# Designing an antibody Fv against a Paenibacillus DinB family protein

The target is a DinB family protein from Paenibacillus, or possibly one domain of it. The site is a mostly helical surface that mixes charged and hydrophobic side chains.

Target sequence: MSFSPCHSIARQMDMVFVGNHWHASLRDLLMAVPPEEAIARPSQGGHTIYELLHHLMYSAEEVTHRLRGRAGQWDEARSWVENPVSLSDEEWSRTIQKYEDTRQTFRDAAVQLGDEALLECPPERQSKYEIVQQLIHHEAFHAGQIAYLRRLHGKEALL

Starting Fv: VH: QVQLVQSGSEVKKPGASVTVSCKASGYNFKNLYMHWVRQAPGQGLEWIGWIVMGNSLKNYGQKFEDRVSMTRETSISTAYMELRSLRSDDTAVYYCLTTPLGSLEPLEYWGQGTLVTVSS VL: DIQMTQSPSTLSASVGDRVTITCRASQTIELYLAWYQQKPGKAPNILIYKLDNLQNGVPARFSGGGSGTEFTLTISGLQPDDFATYYCQQDSYRTYTFGQGTKVEIK

Co-folded model of the target and the binder:
Amino acid sequence: MSFSPCHSIARQMDMVFVGNHWHASLRDLLMAVPPEEAIARPSQGGHTIYELLHHLMYSAEEVTHRLRGRAGQWDEARSWVENPVSLSDEEWSRTIQKYEDTRQTFRDAAVQLGDEALLECPPERQSKYEIVQQLIHHEAFHAGQIAYLRRLHGKEALL
Amino acid sequence: QVQLVQSGSEVKKPGASVTVSCKASGYNFKNLYMHWVRQAPGQGLEWIGWIVMGNSLKNYGQKFEDRVSMTRETSISTAYMELRSLRSDDTAVYYCLTTPLGSLEPLEYWGQGTLVTVSS
Amino acid sequence: DIQMTQSPSTLSASVGDRVTITCRASQTIELYLAWYQQKPGKAPNILIYKLDNLQNGVPARFSGGGSGTEFTLTISGLQPDDFATYYCQQDSYRTYTFGQGTKVEIK
């Protein structure tokens, strides 16, 4: 079997979301979070799990547009949504589903490019491969923040 | 050790409903996916849906969306799968199976199976 | 839902043979793949999860591989205990889909 950068990218995305031998999956972390925990702000400040998930969604959508050849500019303010006062089970389930669908759309876009287009490096610009790698690292970084927020809530619940 | 014990076999007529129960022990019930899978005689495995026991998030296979309901009763660590409007081709062994949430290594446990026979 | 197609439907082999079962997905699934073994009258047992990870207690003669839409289960040195039906299974995001099965028969 020969190496394929676009399939390697898909595999790396799967390692973050489905998990690997080294860490728990982002999917399982999100499925374990009840709505009230998702919108709970840490006592010392910072983002909620709900805000982080939407930030990940925005990021994936923006990179997907770039892979499809559309111009777009990162907008930091748009990447952070307002934290809701309350969140139902149904609303939280739909949010997780939307994130999963967004990830799938991004994953499909990266694979559909094929290796040649992915590795093309225009003068003075990053290749699409490098941009996708940055998004994968970004997702892993925020998955770590989500995992840690869960521990903070657990410590307060005295486990 | 997780152990799943299902309700006994059922004989039903076309048009009826059946509910299969699955009682879990040996793990924190709230931290489980519970899946339902069936197997018709001489046929392959068919996924019906899953439910997360701790918060009742759930998803059903397209084929079953209109006829299946999955519920759970946390006080007795029991999951339920109801299949409505039964047809003869719903005759199958129905399995529950569970996978723990957040595990680094997936552990998978299967119930013993429940035979549902649909005949006129 | 993602469709999974297995080949062959039936495979005859001798003890000691190397056998390969193929599973094709209708779209790319990479790590969202598992393999199950089922013996007559028993519930299935997982052999391999996340493409190529052996479940604890599964003999090293079993291995998984592949990428994209084409995946394999290989048994190196078939044993009498390996006579069974094998299923691939995808675990994408919210849905699960099984292949139709491959029955391995000993000659």

Residues of the binder's heavy and light chains are marked HC and LC, and unmarked residues belong to the target. Numbering runs sequentially along each chain, without an antibody numbering scheme. All structures and binding changes here are computed predictions, not experimental observations.

At the start, HC loops sit around D28, M31 and S93, while LC loops reach H7, D14, V18, R27 and R107. Each variant is made from, and compared with, the best design so far, called the baseline.

## Variant 1

What is the predicted net effect on binding of LC E30D?

A net loss is predicted. The glutamate, in CDR-L1, hydrogen-bonds to H7 and lies against H7 and A10. Aspartate keeps the charge but is one methylene shorter, so it may struggle to reach them. The variant cannot be placed on the target reliably, which leaves that explanation tentative, and the baseline stays.

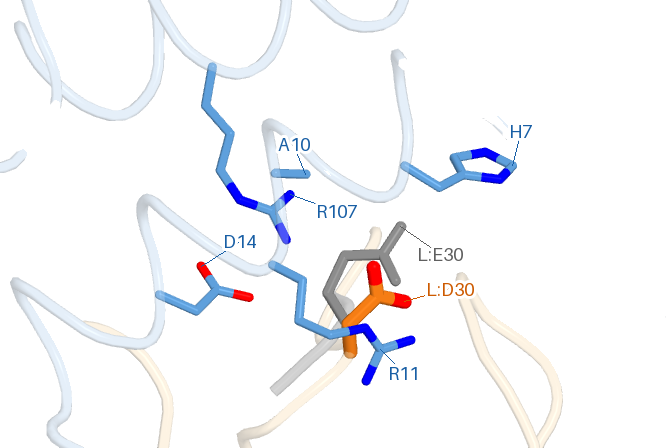
LC E30D near H7, A10 and R11, with the old side chain gray, the new one orange and target residues blue. These views use one predicted model apiece and draw its polar contacts as dashes; some don't hold up in repeat predictions, and the text doesn't count them.

## Variant 2

Might HC Y33H + N55L + L104T be expected to bind more poorly?

No, it is predicted to bind better. In CDR-H2, HC L55 trades the asparagine's hydrogen bond to the M31 backbone for packing against M31 and W92, hydrophobic partners that suit leucine. Neighboring HC S56 gains hydrogen bonds to D89.

HC H33 makes no lasting contact where tyrosine grazed R27, D28 and M31, and HC T104 only brushes the area around H23 and A24 where leucine packed. HC N55L is therefore a plausible source of the gain, though it is not tested alone. All three mutations enter the baseline.

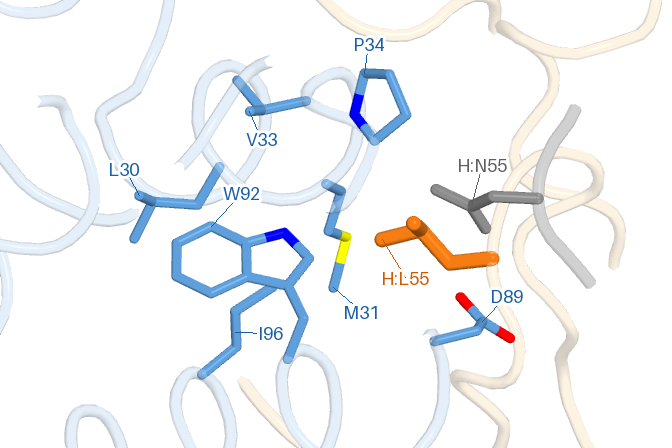
HC N55L beside M31, D89 and W92.

## Variant 3

If HC L101H + LC L31N were made, would you predict a stronger or weaker binder?

Much weaker, by the prediction. In the baseline, HC L101 of CDR-H3 rests on D28, M31 and A32, and LC L31 of CDR-L1 rests on R11 and M15. Both leucines thus meet a methionine, a contact that polar replacements probably serve less well. No dependable pose emerges, and the pair is dropped.

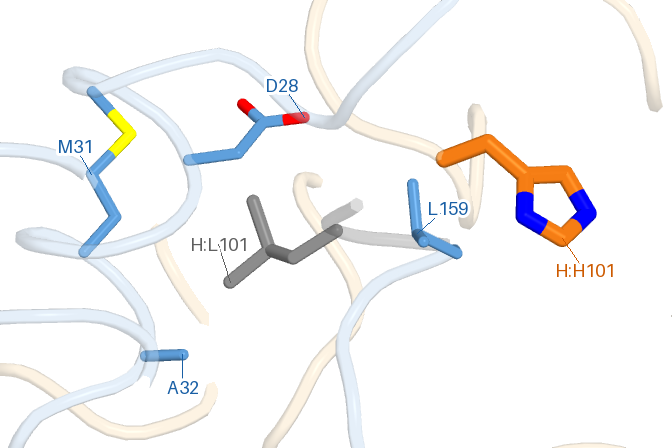
HC L101H, overlaid on the baseline pose, with D28, M31 and A32.

## Variant 4

How is binding expected to change with HC V52M + LC L31D + LC Y96E?

A large loss is expected. Before the change, HC V52 touches M31, LC L31 packs against R11 and M15, and LC Y96 hydrogen-bonds to R27. Acids might seem suited to those arginines, but aspartate gives up nonpolar surface and would sit near the like-charged D14. The longer methionine may also crowd M31. The variant's placement is too uncertain to check either idea, and none of it is kept.

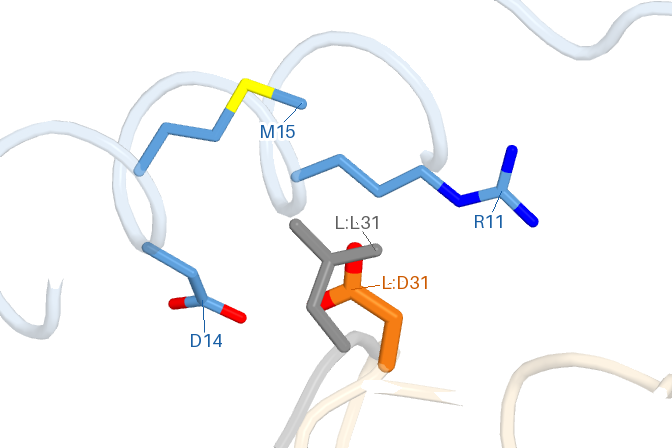
LC L31D, overlaid on the baseline pose, with R11, D14 and M15.

## Variant 5

Would you expect HC L57G + S103A + T104Q to bind less well?

Yes, far poorer binding is predicted. HC L57 lies against M31 and S93, while HC S103 only skims D28 and HC T104 skims the area around H21 and H23. Glycine removes a packing side chain and makes the loop more flexible, so it is the likeliest cause. With simultaneous changes and no trustworthy pose, this remains an inference. The baseline stands.

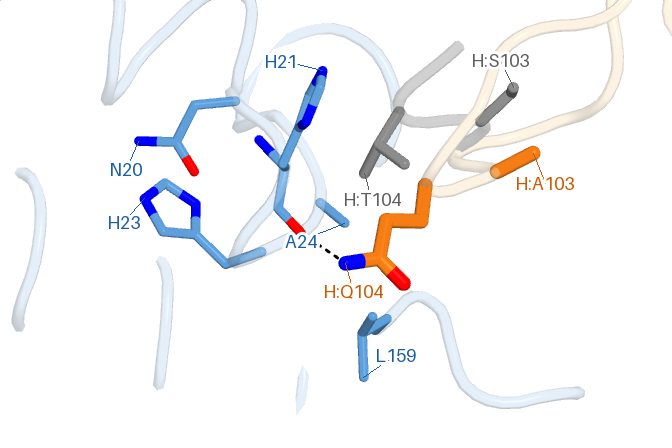
HC T104Q and S103A near N20, H21, H23 and A24.

## Variant 6

Is HC G102Y predicted to make a stronger or weaker binder?

The prediction is weaker. The backbone of this CDR-H3 glycine hydrogen-bonds to D28. Tyrosine reaches L29 but loses that bond, suggesting that the loop needs glycine's small size or flexibility to sit properly. Elsewhere, HC W50 leaves M31 and LC Y96 releases R27, while the LC gains backbone hydrogen bonds to D14 and R11. Glycine is retained.

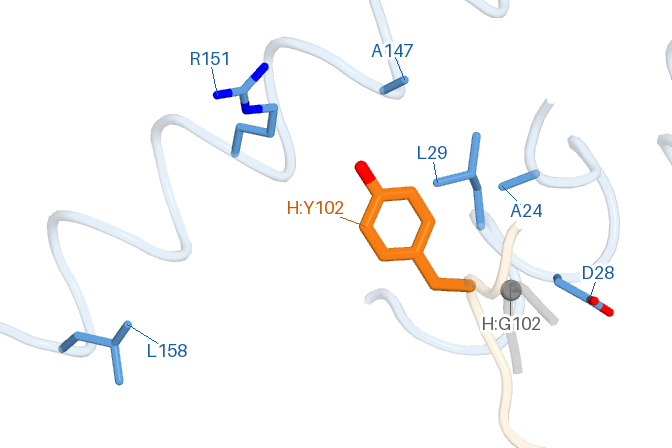
HC G102Y with A24, D28 and L29.

## Variant 7

What net effect on binding would you predict for LC T28V?

A net gain is predicted. The CDR-L1 threonine now only grazes R107. Valine is similar in shape but has a methyl in place of the hydroxyl, and it packs against H7 and V111 while its backbone hydrogen-bonds to R107. This spot seems to prefer a nonpolar group.

LC L31 and LC G66 gain backbone bonds to D14 and R11, while the LC E30 bond to H7 disappears. The HC W50 and LC Y96 contacts are lost here too, so neither appears essential. LC T28V joins the baseline.

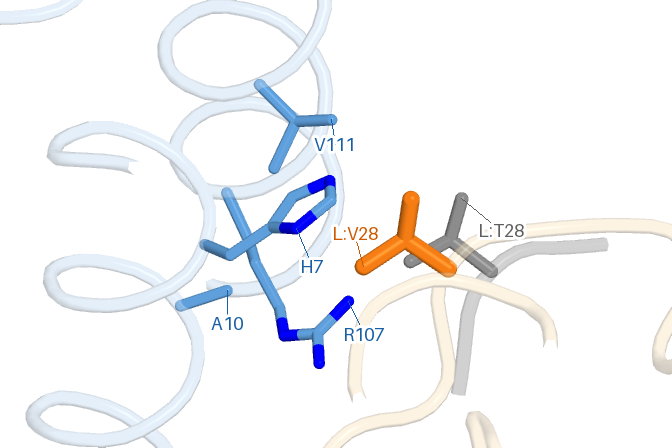
LC T28V among H7, A10, R107 and V111.

## Variant 8

Might HC S56Q + LC K50F be expected to weaken binding?

Yes, a sharp weakening is expected. HC Q56 keeps a backbone bond to S93 but only rests against D89, to which serine hydrogen-bonded. In CDR-L2, lysine packs on V18 and donates a hydrogen bond to its backbone. Phenylalanine has no side-chain donor and lies on G19 and N20 instead. LC V28 also loses R107 and V111. Either mutation could be responsible, and both are discarded.

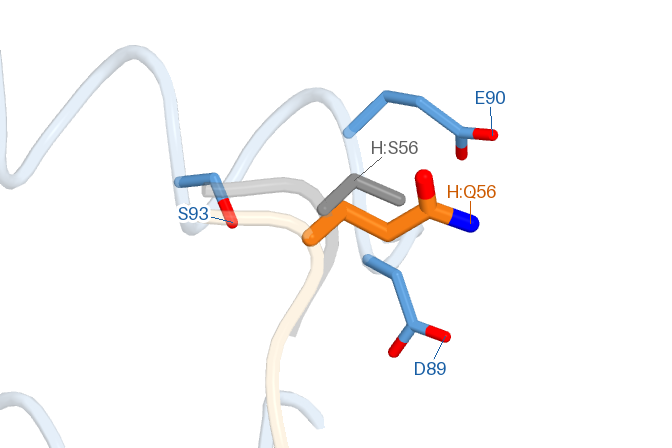
HC S56Q next to D89, E90 and S93.

## Variant 9

If LC E30D were made in the present baseline, would you predict a stronger or weaker binder?

Again the prediction is weaker. Glutamate now forms a salt bridge with R11 and packs against H7, A10 and R11. Aspartate preserves the bridge but loses the packing. LC V28 also leaves V111 and LC L31 loses its bond to D14, although LC Y32 gains hydrogen bonds to the target's backbone. Both tests suggest that length matters as well as charge, and glutamate stays.

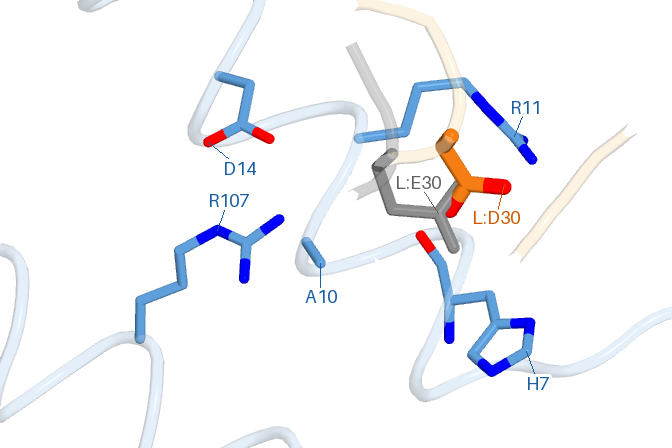
LC E30D with H7, A10, R11 and D14.

## Variant 10

What happens to predicted binding with HC L55A + L57S + E105Y?

Predicted binding falls steeply. HC L55 covers M31 and W92, and HC L57 covers M31, S93 and Q97, whereas HC E105 has no stable partner. Shrinking both leucines probably strips away much of the cover over M31. The variant has no reliable pose, so the tyrosine's role is unknown. The baseline is unchanged.

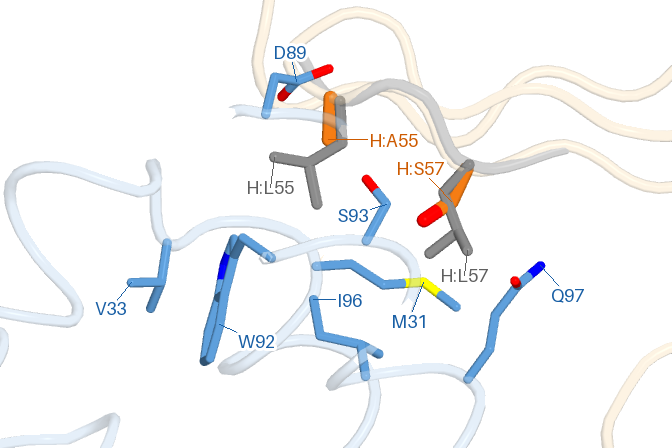
HC L55A and L57S, overlaid on the baseline pose, with M31, W92, S93 and Q97.

## Variant 11

Should HC L57Y + LC I29Q be expected to bind more poorly?

No, better binding is expected. HC Y57 keeps the leucine's contacts with M31, S93 and Q97 and extends to I96 and E100. It also hydrogen-bonds to E100 and, through its backbone, to S93. A broad ring with a polar tip suits this stretch, where hydrophobic residues border an acid.

LC Q29 makes a backbone bond to R107, where isoleucine only brushed D14 and R107, and LC S67 picks up M1. The two mutations cannot be credited separately, and both enter the baseline.

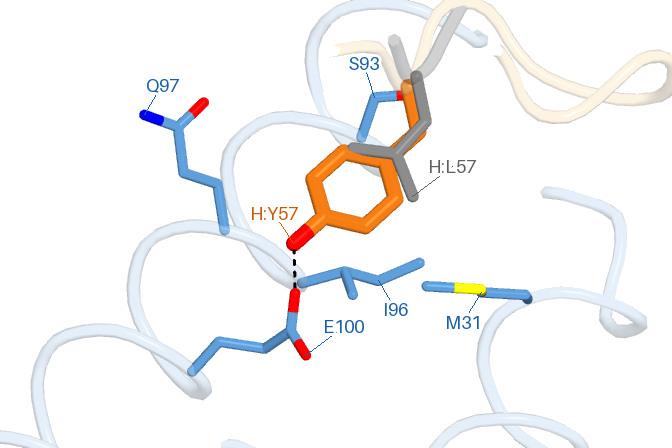
HC L57Y against M31, S93, I96, Q97 and E100.

## Variant 12

Would you predict LC V28A + L31I + K50S to be a stronger or weaker binder?

Far weaker, in the model. None of the new residues holds a stable contact. LC position 28 loses H7, R107 and V111, LC position 31 loses R11, D14 and M15, and LC position 50 loses V18. Shorter side chains and isoleucine's different branching may together unseat these loops. CDR-L3 gains contacts with F17, V18 and E100, apparently too little to compensate, and the variant is set aside.

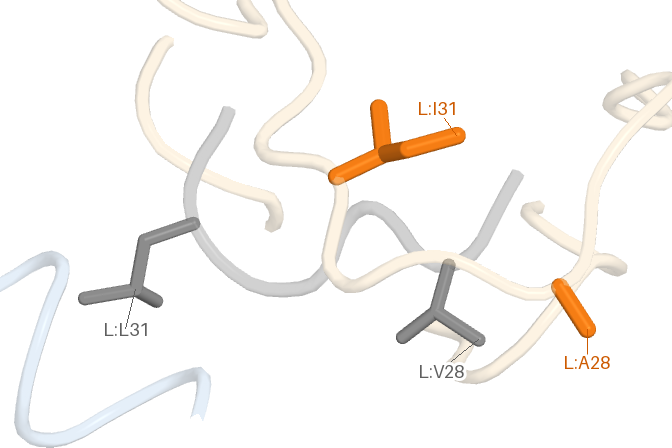
LC L31I and V28A, with the baseline binder overlaid on the variant's pose and no target residue near enough to draw.

## Variant 13

What is the expected net effect on binding of HC V52I + LC V28D + LC Y93N?

A large net loss is expected. HC I52 still touches M31, as valine did. LC D28 forms a salt bridge with R107 but gives up the backbone bond and the packing on H7 and V111. In CDR-L3, LC N93 keeps Q104 but loses the tyrosine's packing and hydrogen bond with D108. HC L55 also leaves W92. The new charge pair seems not to repay these combined losses, so the baseline holds.

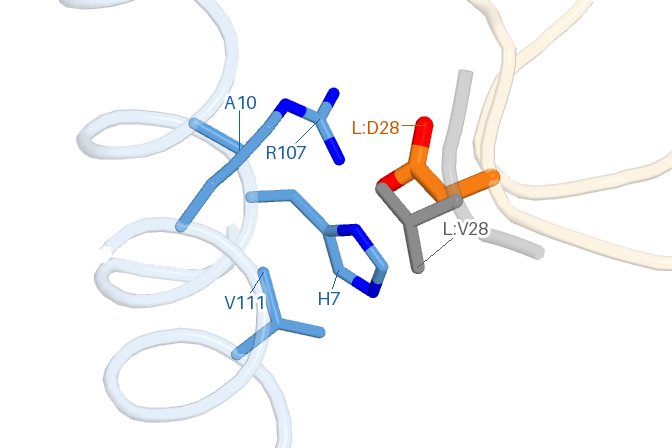
LC V28D with H7, R107 and V111.

## Variant 14

Might LC E30Y + D91E be expected to bind less well?

Yes, much poorer binding is predicted. LC Y30 hydrogen-bonds to H7 and packs against H7, A10 and R107, but the neutral ring cannot keep the R11 salt bridge. LC E91 retains its bridge to R27 but loses the backbone bond to it. LC V28 also loses H7 and R107, perhaps displaced by its bulky neighbor. Neither mutation is carried forward.

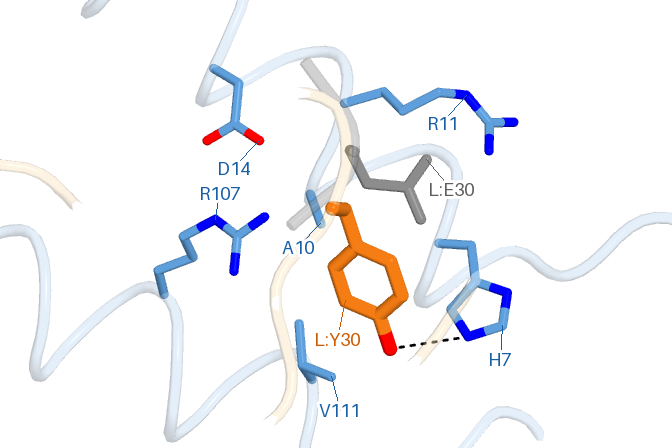
LC E30Y with H7, A10, R11 and R107.

## Variant 15

If HC Y57F + LC L51I + LC N53M were made, would the modelled binder be stronger or weaker?

The modelled binder is much weaker. HC F57 keeps most of the tyrosine's packing but, lacking the hydroxyl, loses E100. The backbone bond to S93 goes as well. LC M53 merely touches H21, to which asparagine hydrogen-bonded, and LC I51 loses a faint contact with R11. LC V28 also comes away from its partners. The lost hydrogen bonds may matter, but no single cause is isolated. The baseline stays.

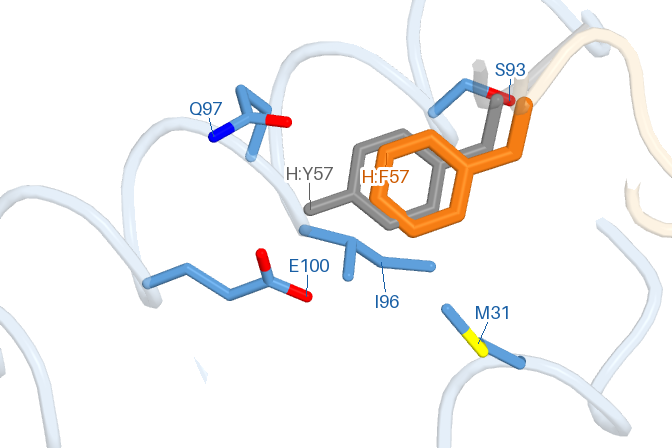
HC Y57F beside M31, S93, I96, Q97 and E100.

## Variant 16

What net change in binding would you predict for LC L31S?

A large loss is predicted. Serine keeps the backbone hydrogen bond to D14 but loses the leucine's packing against R11, D14 and M15. LC V28 and LC Q29 also lose their bonds to R107, suggesting that the leucine helps seat the whole of CDR-L1. Since this mutation is made alone, it shows that the side chain matters in the model. Leucine is retained.

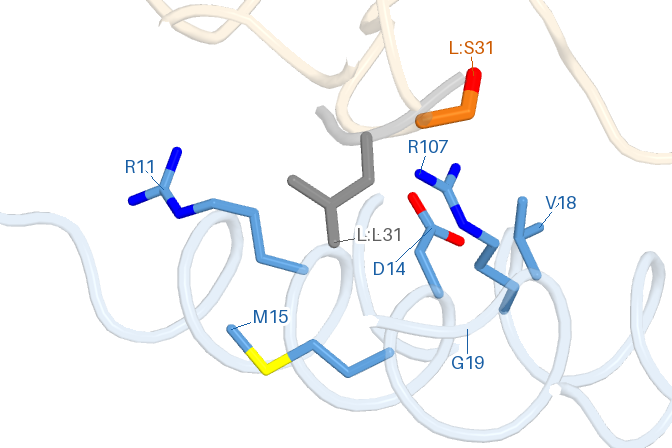
LC L31S with R11, D14 and M15.

## What the target wants from a binder

The best design is variant 11, which carries HC Y33H + N55L + L57Y + L104T and LC T28V + I29Q. It is predicted to bind far better than the starting Fv, and its interface is modelled with confidence.

Final Fv: VH: QVQLVQSGSEVKKPGASVTVSCKASGYNFKNLHMHWVRQAPGQGLEWIGWIVMGLSYKNYGQKFEDRVSMTRETSISTAYMELRSLRSDDTAVYYCLTTPLGSTEPLEYWGQGTLVTVSS VL: DIQMTQSPSTLSASVGDRVTITCRASQVQELYLAWYQQKPGKAPNILIYKLDNLQNGVPARFSGGGSGTEFTLTISGLQPDDFATYYCQQDSYRTYTFGQGTKVEIK

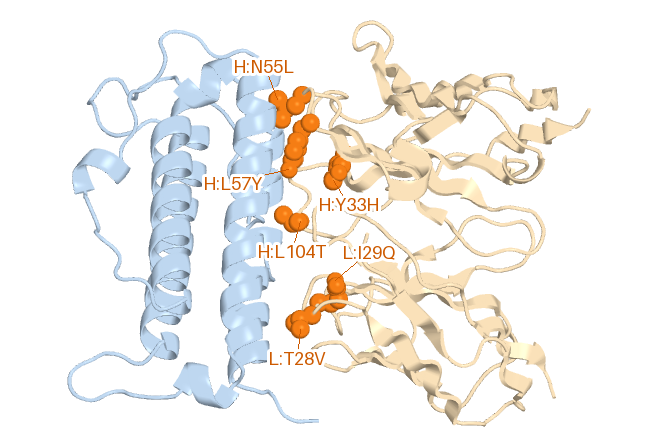
The final complex, with the target pale blue, the binder pale orange and side chains that differ from the start as orange spheres.

On the HC side, the predictions favor hydrophobic cover over M31, supplied by HC V52, L55, Y57 and L101. Tyrosine at HC position 57 also offers a hydrogen bond to E100, and the small, polar HC S56 pairs with D89. These preferences come from combined mutations, so they are less certain than the preference for glycine over tyrosine at HC position 102.

On the LC side, single mutations support a nonpolar valine at position 28 against H7 and V111, a long acidic glutamate at position 30 beside R11, and leucine at position 31 over R11, D14 and M15. The favored design also has backbone bonds from CDR-L1 to R107, and pairs LC K50 with the V18 backbone, LC N53 with H21, LC D91 with R27 and LC Y93 with D108.

The predictions argue against shrinking the side chains around M31, adding bulk at HC position 102, shortening LC E30 or making LC position 31 small or polar. Even on this charged surface, a kept or added salt bridge does not appear to make up for lost packing.